The target is a c-type cytochrome from Cytophagales, or possibly one domain of it. The binding site is mostly helical, with some loop residues, and mixes charged and polar side chains with prolines and aromatic rings.

Target sequence: MKKSAIILAAFLIFYGCSDSGKNNKIDEAQITAPSNTVEELTVKAGLEMLQTNCYACHNPNTTSHDEMLAPPLAGIKNRYKNAHTSREEFIAAMSDFISMPTEEKALMKGPINRFGLMPKPPLSKKEDIEALVSFIYDNPIETPEWFAEHYKEQYGEEWKEQ

The starting design is a helical minibinder of 69 residues: PADFFDALSPDQRERFLDFLRKRMGLPPEQLGELEAEIESADPEDEEDLKQEMKDFFVYGDSEAASSSQ

A model of the two together, with the target as the first chain:
Amino acid sequence: MKKSAIILAAFLIFYGCSDSGKNNKIDEAQITAPSNTVEELTVKAGLEMLQTNCYACHNPNTTSHDEMLAPPLAGIKNRYKNAHTSREEFIAAMSDFISMPTEEKALMKGPINRFGLMPKPPLSKKEDIEALVSFIYDNPIETPEWFAEHYKEQYGEEWKEQ
Amino acid sequence: PADFFDALSPDQRERFLDFLRKRMGLPPEQLGELEAEIESADPEDEEDLKQEMKDFFVYGDSEAASSSQ
């Protein structure tokens, strides 16, 4: 049996000049603060998308459980991560539910008791839904300040950030 | 038996059982049989049941420890 060597993919990608093997004239003397990396700008864009499309119901700024209109997104993220072992499966499952919600597809049946089935959000493009769900998977998600204590009170377990 | 199920108050147990009963399409007179199945659940089913209870009490129960009641 062949033992697979670990493939180290050190991805230093930043070298993709096609056609420019000539004199380079780089006018981008960008002395940018580290806080404005491409990754940080992508996170800001993803958060804005989440706020625009989801926070009206999945509001992380509620002050109590009684103000909830839908389960906190971090709780939903936890459930999907527990149900799906890969990033690809997580994204496919959550995107499928968002694009056409049904009670059969709902991973979390309990919330339907209180809130009813989630209505289809205004996102119509598959690519936009998958980008939003990818952001949820890849980043920490805001929780209401009351949530960790409520979770512990109701279930006796510590809430862990996802 | 499901220890976390036994730790519920009588009102909590009734609300959760009623939720499950309605979702399964069972008539009210079968509630006792449903309760007995839950109390005798195998360890594998117990984990699924624990997750169902978490989803219900953390998110889906309007009577949970809230200031409205």
């Amino acid at each position: 049996m062949k033992k697979s060597a670990i493939i180290l993919a050190a991805f230093l990608i930043f070298y993709g000049c096609s056609d420019s093997g000539k004199n380079n004239k780089i006018d981008e003397a960008q002395i940018t603060a580290p806080s404005n990396t491409v990754e940080e700008l992508t996170v800001k864009a993803g958060l804005e998308m989440l706020q625009t499309n989801c926070y009206a119901c999945h509001n992380p700024n509620t002050t109590s459980h009684d103000e909830m209109l839908a389960p906190p997104l971090a709780g939903i993220k936890n459930r999907y991560k527990n149900a799906h072992t890969s990033r690809e499966e997580f994204i496919a499952a959550m995107s499928d539910f968002i694009s056409m919600p049904t009670e059969e597809k709902a991973l979390m049946k309990g919330p339907i008791n209180r809130f009813g089935l989630m209505p289809k959000p205004p996102l119509s493009k598959k690519e936009d839904i998958e980008a939003l769900v990818s952001f949820i998977y890849d980043n920490p998600i805001e929780t209401p300040e009351w949530f960790a204590e409520h979770y512990k009170e109701q279930y006796g377990e510590e809430w862990k950030e996802q | 038996p499901a220890d976390f199920f036994d730790a519920l108050s009588p009102d909590q147990r009734e609300r959760f059982l009623d939720f499950l009963r309605k979702r399964m399409g069972l008539p009210p007179e079968q509630l006792g049989e449903l309760e007995a199945e839950i109390e005798s659940a195998d360890p594998e089913d117990e984990e699924d049941l624990k997750q169902e209870m978490k989803d219900f009490f953390v998110y889906g129960d309007s009577e949970a420890a809230s200031s409205s009641q």

Binder helix 4 meets the target from around R79 to Y155, while binder helix 2 lies against the target's K109, G110 and N113. All structures and outcomes here are computed by structure prediction, and none is measured. Every mutation is in the binder and is made on the template, meaning the best design so far.

## Mutant 1: R23E+F57K+S66P

R23 rests on the target's K109, F57 grazes its H150 and Q154, and S66 grazes its D66. The prediction flags this mutant as probably looser than the template. No reliable bound structure emerges. A charge reversal, a lost ring and a backbone-restricting proline arrive together, so the cause cannot be assigned.

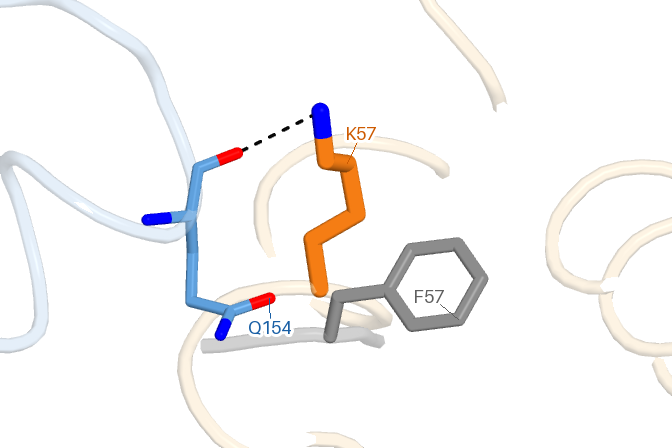
F57K beside the target's Q154, with the old side chain gray, the new one orange and target residues blue. Dashes in these pictures mark polar contacts in a single prediction; the text goes by what most predictions agree on, which may be fewer bonds.

## Mutant 2: Q12E+A64G+S68D

All three residues touch the target lightly: Q12 at Q154, A64 at H65, H150 and Q154, and S68 at D66. With these mutations in place, predicted binding is about the same, and the template stays. None of the replacements keeps a steady contact, which suggests that the original touches contribute little.

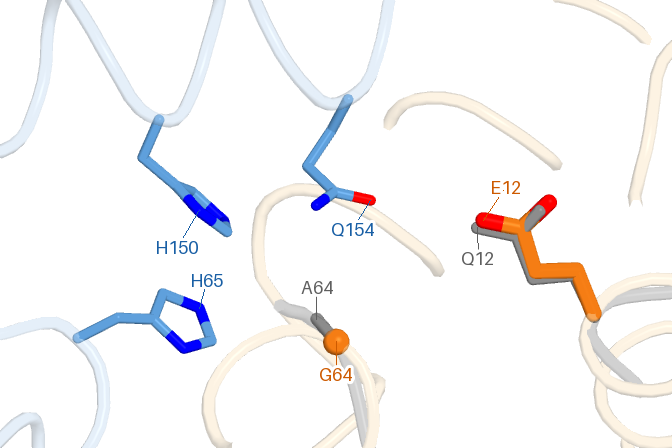
A64G and Q12E with the target's H65, H150 and Q154.

## Mutant 3: G60I+S67K

G60 makes a backbone hydrogen bond to the target's N113, while S67 has no lasting contact. It would seem that the pair lowers predicted affinity. The binder cannot be placed with confidence. A branched side chain may not fit where glycine brings the backbone close to the target, though G60I is not tested alone.

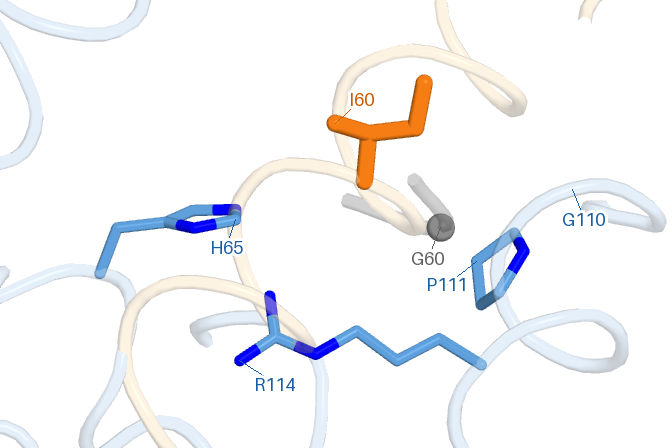
G60I laid onto the template's pose, with the target's H65, G110, P111 and R114.

## Mutant 4: Q12K+E52N

Q12 brushes the target's Q154, and E52 brushes its K109. This mutant is predicted to be tighter and becomes the template. K12, in helix 2, now hydrogen-bonds to the target's Q154. N52 has no steady partner, and binder K54 loses its salt bridge to the target's E157. Lysine's reach plausibly helps, but either mutation could supply the gain.

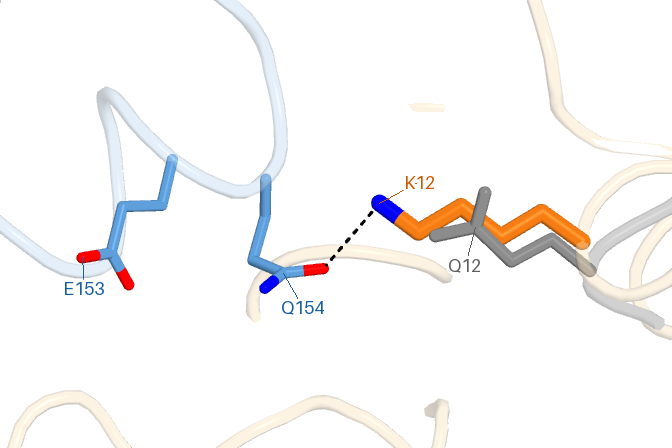
Q12K with the target's E153 and Q154.

## Mutant 5: Y59F+S67Q

Y59, in helix 4, lies against the target's P71, P72, G75, M108 and F147, and S67 just reaches its E153. With both replaced, modelled binding is weaker, and no dependable pose is found. Phenylalanine keeps the ring but drops the hydroxyl. That group may matter, although the contacts show no hydrogen bond for it and S67Q could contribute.

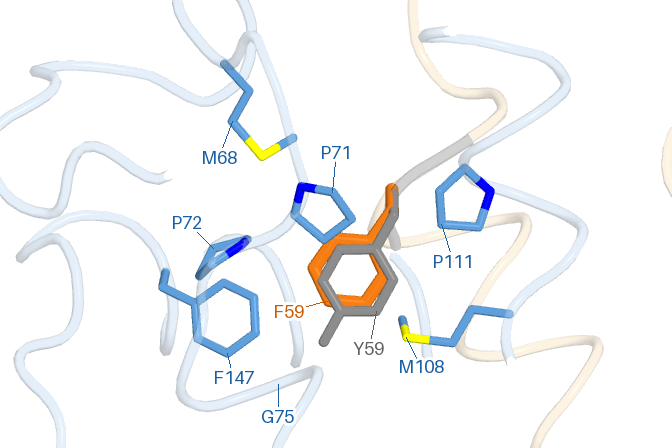
Y59F among the target's P71, P72, G75, M108, P111 and F147.

## Mutant 6: F19K+R23H

In helix 2, F19 covers the target's K109, G110 and N113, and R23 leans on the same lysine. Expected affinity falls, and the binder's placement becomes uncertain. Glycine leaves a flat surface that suits a ring, so putting a positive charge there, beside the target's K109, is a plausible cause. R23H may also play a part.

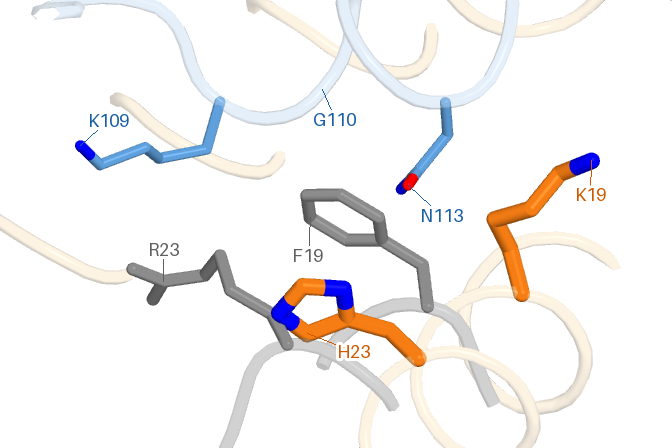
F19K and R23H with the target's K109, G110 and N113.

## Mutant 7: D55M

D55, in helix 4, forms a salt bridge with the target's R79 and sits against its M108. The mutant is flagged as probably far looser in the prediction, with no convincing bound arrangement. This single mutation isolates the position. Methionine offers nonpolar surface but cannot pair with arginine, so the charge pair is likely an anchor.

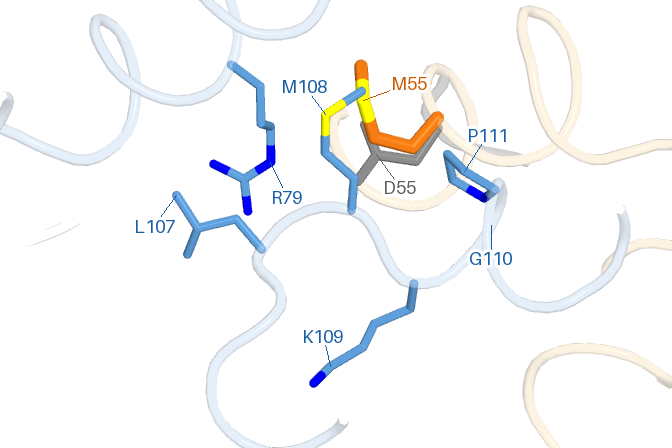
D55M with the target's R79 and L107 through P111.

## Mutant 8: F57L

F57, also in helix 4, makes only glancing contact with the target's H150 and Q154. With leucine in place, computed binding is far stronger, and this mutant becomes the template.

L57 packs against the target's Q154. Binder Q51 gains contact with the target's N82, and binder M53 with its Y155. The hydrogen bond from binder K12 shifts from the target's Q154 to the backbone of its E153. These scattered changes suggest that the smaller side chain lets the helix seat better.

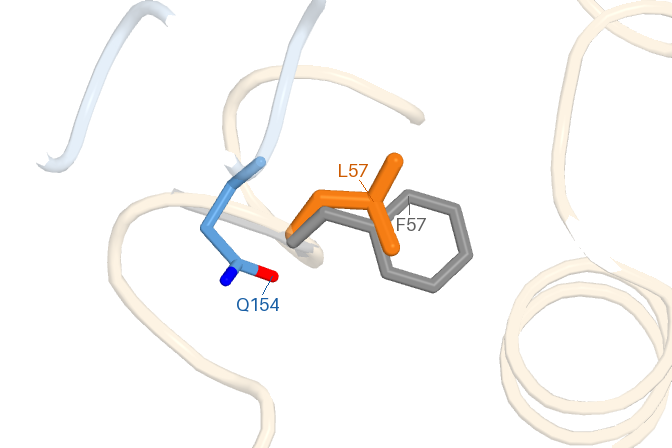
F57L beside the target's Q154.

## Mutant 9: Q51T

Q51 spans the target's R79 and N82. It would seem that threonine leaves predicted affinity much lower. T51 keeps the contact with R79 but no longer reaches N82. Elsewhere, binder K50, K54 and L57 lose contacts with the target's E157, N78 and Q154 respectively, and gains at binder K12 and Y59 do not compensate. Threonine is short and less suited to helices, and either property could disturb the seating.

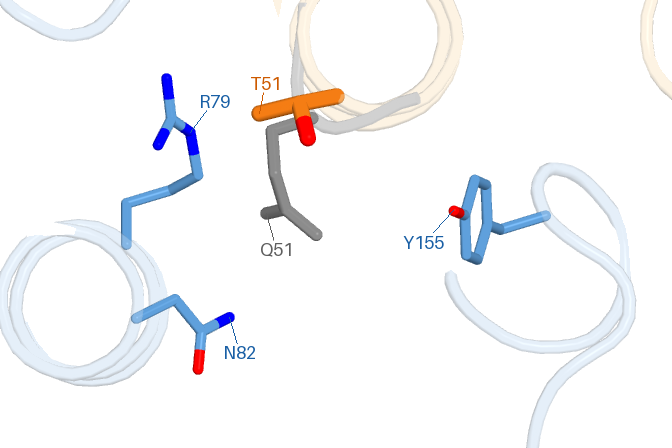
Q51T with the target's R79, N82 and Y155.

## Mutant 10: A64T

A64, in helix 5, skims the target's Q154. The mutant is predicted to be probably indistinguishable from the template, which is kept. T64 does pack against that glutamine, so an added contact need not bring a gain.

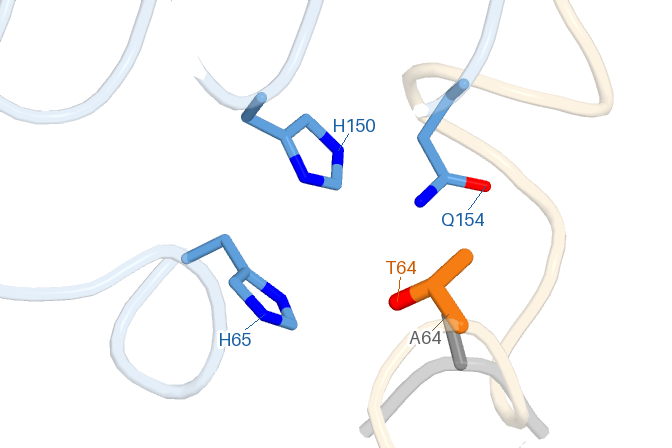
A64T with the target's H65, H150 and Q154.

## Mutant 11: V58A

V58 sits against the target's Y151 and makes a backbone hydrogen bond to its H150. With alanine in place, modelled binding is much weaker, and no trustworthy pose remains. Alanine has the same backbone groups, so the loss points to the side chain. Valine's methyl groups probably fill space against the aromatic ring and hold the backbone in position.

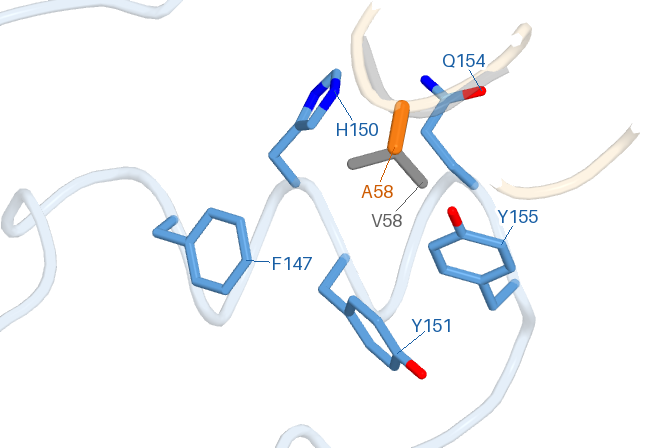
V58A with the target's F147, H150, Y151, Q154 and Y155.

## Mutant 12: K12M+K54R+A65S

K12 hydrogen-bonds to the backbone of the target's E153 and packs on its Q154. K54 bonds to the target's N78 and lies along its Y151 and Y155, while A65 grazes its H65 and D66. Predicted affinity drops sharply.

M12 keeps the packing but loses the hydrogen bond. R54 stays on the tyrosines, bonding to Y151 instead of N78, and S65 changes little. Binder Y59 gains the target's P111, while binder Q51 loses its N82. The missing amine at 12 and the bulkier group at 54 are both possible causes.

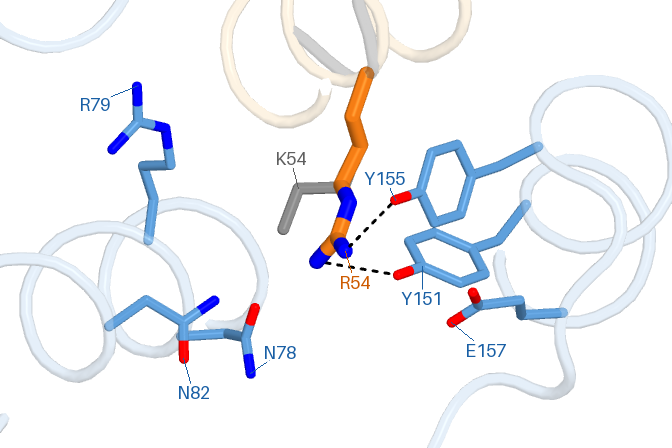
K54R with the target's N78, R79, N82, Y151, Y155 and E157.

## Mutant 13: K12Y+K54G+S62N

K12 and K54 start with the same contacts, and S62 lightly touches the target's R114. The prediction marks this mutant as probably far looser. N62 packs against that arginine, but Y12 only brushes the target's Q154 and G54 hardly meets its Y155. Binder M53 also leaves Y155, though binder Q51 gains a hydrogen bond to it. Glycine probably both uncovers the tyrosines and weakens helix 4, but its share cannot be separated from the others.

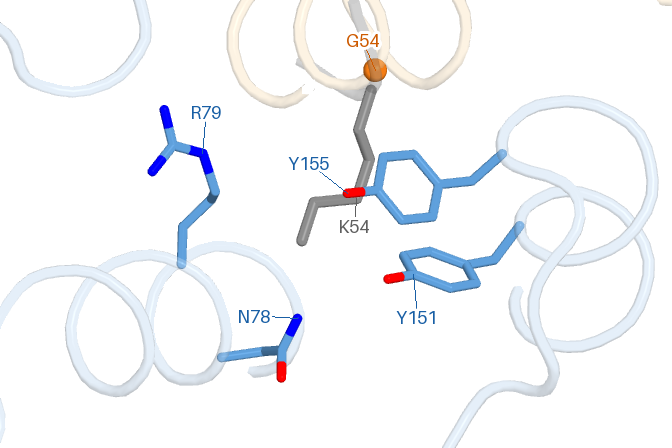
K54G with the target's N78, R79, Y151 and Y155.

## Mutant 14: D55S+V58A+Y59W

D55 pairs with the target's R79, V58 contacts its H150 and Y151, and Y59 fits against its P71, P72, M108 and F147. With all three changed, expected binding is far weaker, and the pose is unresolved. V58A alone already causes a large predicted loss, and serine also removes the charge at 55, so we learn little about tryptophan at 59.

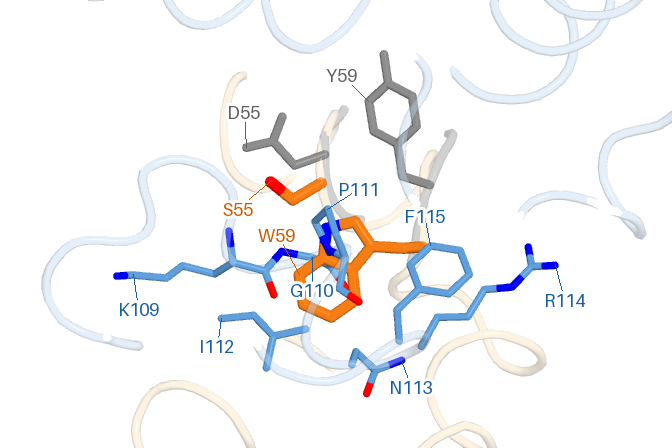
Y59W and D55S laid onto the template's pose, with the target's K109 through F115.

## Mutant 15: A7K+K54I+S62K

A7, in helix 1, has no regular target contact. K54 bonds to the target's N78 and lies on its Y151 and Y155, and S62 grazes its R114. It would seem that these mutations raise predicted affinity, and they are carried into the template.

I54 keeps the tyrosine packing without the hydrogen bond, K62 packs against the target's R114, and K7 just reaches its E157. Binder Y59 adds the target's P111, while binder K50 loses its salt bridge to E157. A nonpolar side chain plausibly suits the tyrosines, and mutants carrying arginine or glycine at 54 fare poorly. Still, the credit belongs to the three mutations together.

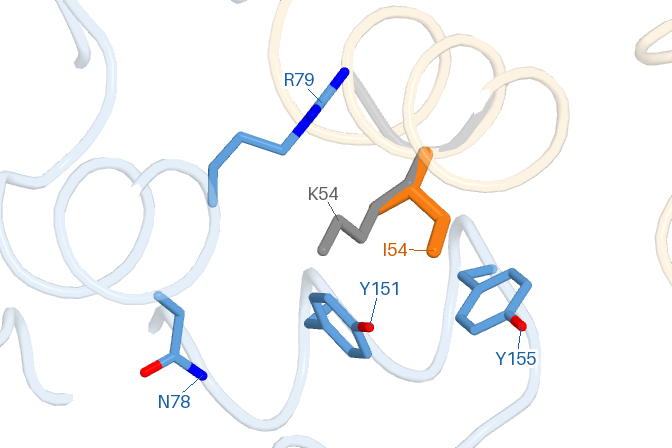
K54I with the target's N78, R79, Y151 and Y155.

## Mutant 16: L49A+K62T+S68D

Of these residues, only K62 has a steady target contact, with R114. The mutant is flagged as probably looser in the prediction. T62 still meets that arginine, and A49 and D68 have no regular partners, but binder E47 loses a hydrogen bond to the target's N82. The contacts give no clear explanation, though trimming L49 might affect the binder's own packing.

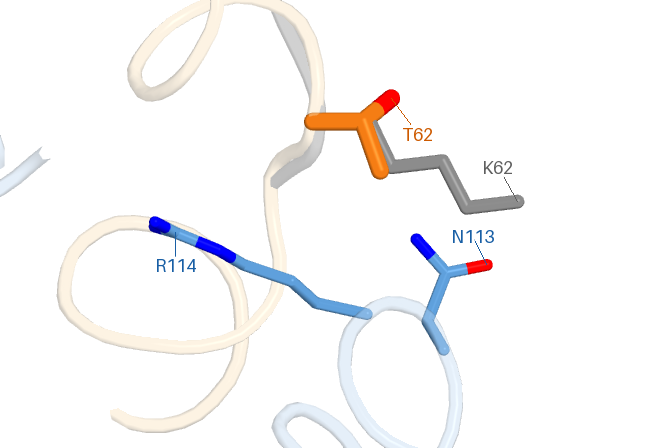
K62T with the target's N113 and R114.

## Mutant 17: R23E+Q51H+D55Y

R23 now forms a salt bridge with the target's E103 and packs on its like-charged K109. Q51 contacts the target's R79 and N82, and D55 pairs with R79. With these mutations in place, computed binding is much weaker, and no credible pose appears. Neither salt bridge can survive these substitutions, a likely cause that agrees with the result for D55M.

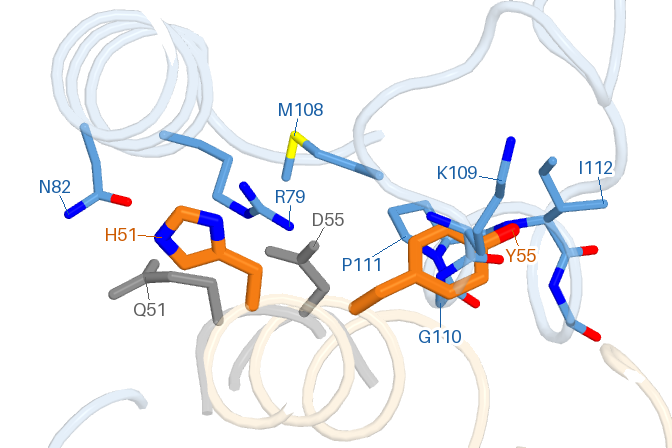
D55Y and Q51H laid onto the template's pose, with the target's R79, N82 and M108 through N113.

## Mutant 18: F19L+A64F

F19 lies over the target's K109, G110 and N113, and A64 skims its H65, H150 and Q154. Predicted affinity appears much lower, and the binder has no settled placement. Leucine may cover the flat patch less well than a ring. Alternatively, phenylalanine may crowd position 64, where the smaller glycine and threonine are tolerated.

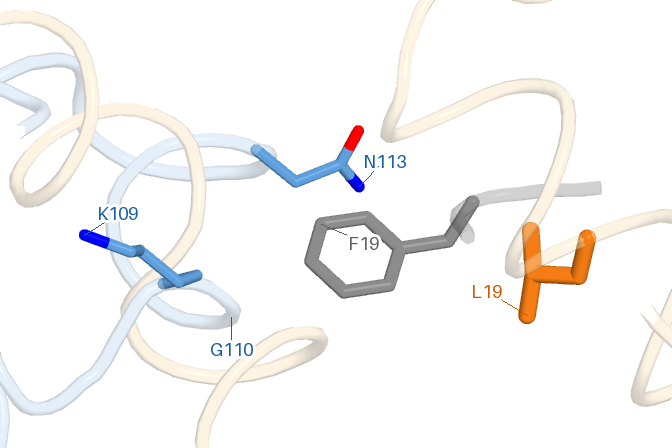
F19L laid onto the template's pose, with the target's K109, G110 and N113.

## Mutant 19: K12Q+R23H

K12 hydrogen-bonds to the target's backbone at E153 and Q154, and R23 pairs with its E103 while resting on its K109. The mutant is predicted to be far looser.

Q12 only brushes the target's Q154. H23 trades the salt bridge for a hydrogen bond to E103 and packs on the target's I112 and N113, while binder M24 picks up K109. Binder E47 and Q51 lose the target's N82, and binder M53 loses its Y155. Shortening both basic residues in helix 2 may shift helix 4 as well.

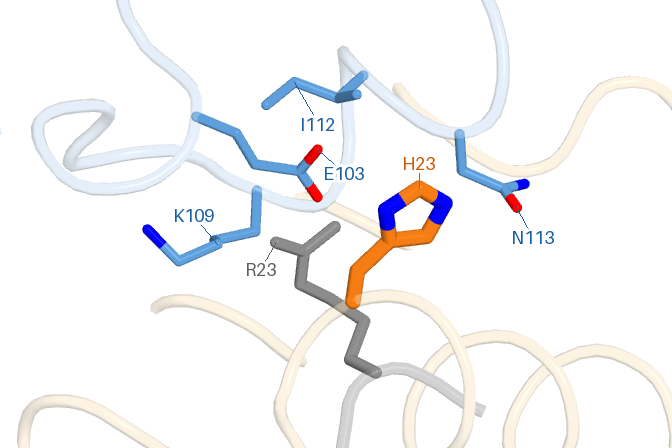
R23H with the target's E103, K109, I112 and N113.

## What the target wants

The best design is mutant 15, which carries A7K+Q12K+E52N+K54I+F57L+S62K. It has a confident modelled interface and is predicted to bind far better than the starting design.

Final sequence: PADFFDKLSPDKRERFLDFLRKRMGLPPEQLGELEAEIESADPEDEEDLKQNMIDFLVYGDKEAASSSQ

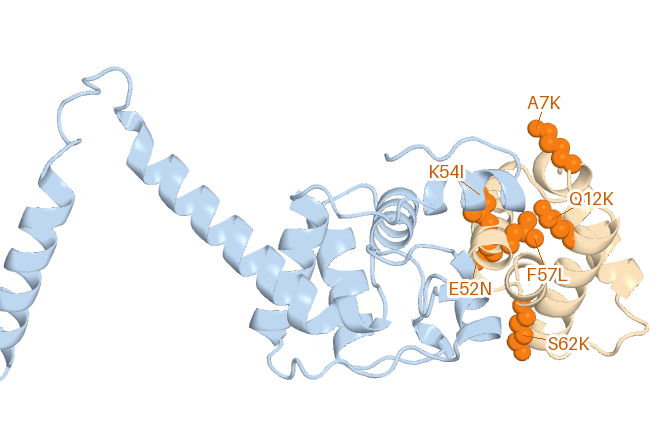
The final complex, with the target pale blue, the binder pale orange and side chains that differ from the start as orange spheres.

The predictions favor an interface carried by binder helix 4. Single mutations give the firmest evidence: aspartate at 55 for the target's R79, glutamine at 51 to reach its N82, valine at 58 against its Y151, and leucine rather than phenylalanine at 57 beside its Q154.

Combined mutations support the remaining preferences less directly. Helix 4 seems to need tyrosine at 59 against the target's prolines, M108 and F147, glycine at 60 by its N113, and a nonpolar residue such as isoleucine at 54 on its tyrosines. In helix 2, the predictions favor phenylalanine at 19 over the target's G110, arginine at 23 for its E103, and lysine at 12 for its backbone around E153.

They disfavor removing the charge at 55 or shortening the side chains at 51 and 58, and more tentatively, adding bulk at 60 or losing the ring at 19. Small substitutions at 64, in helix 5, appear tolerated but bring no predicted gain.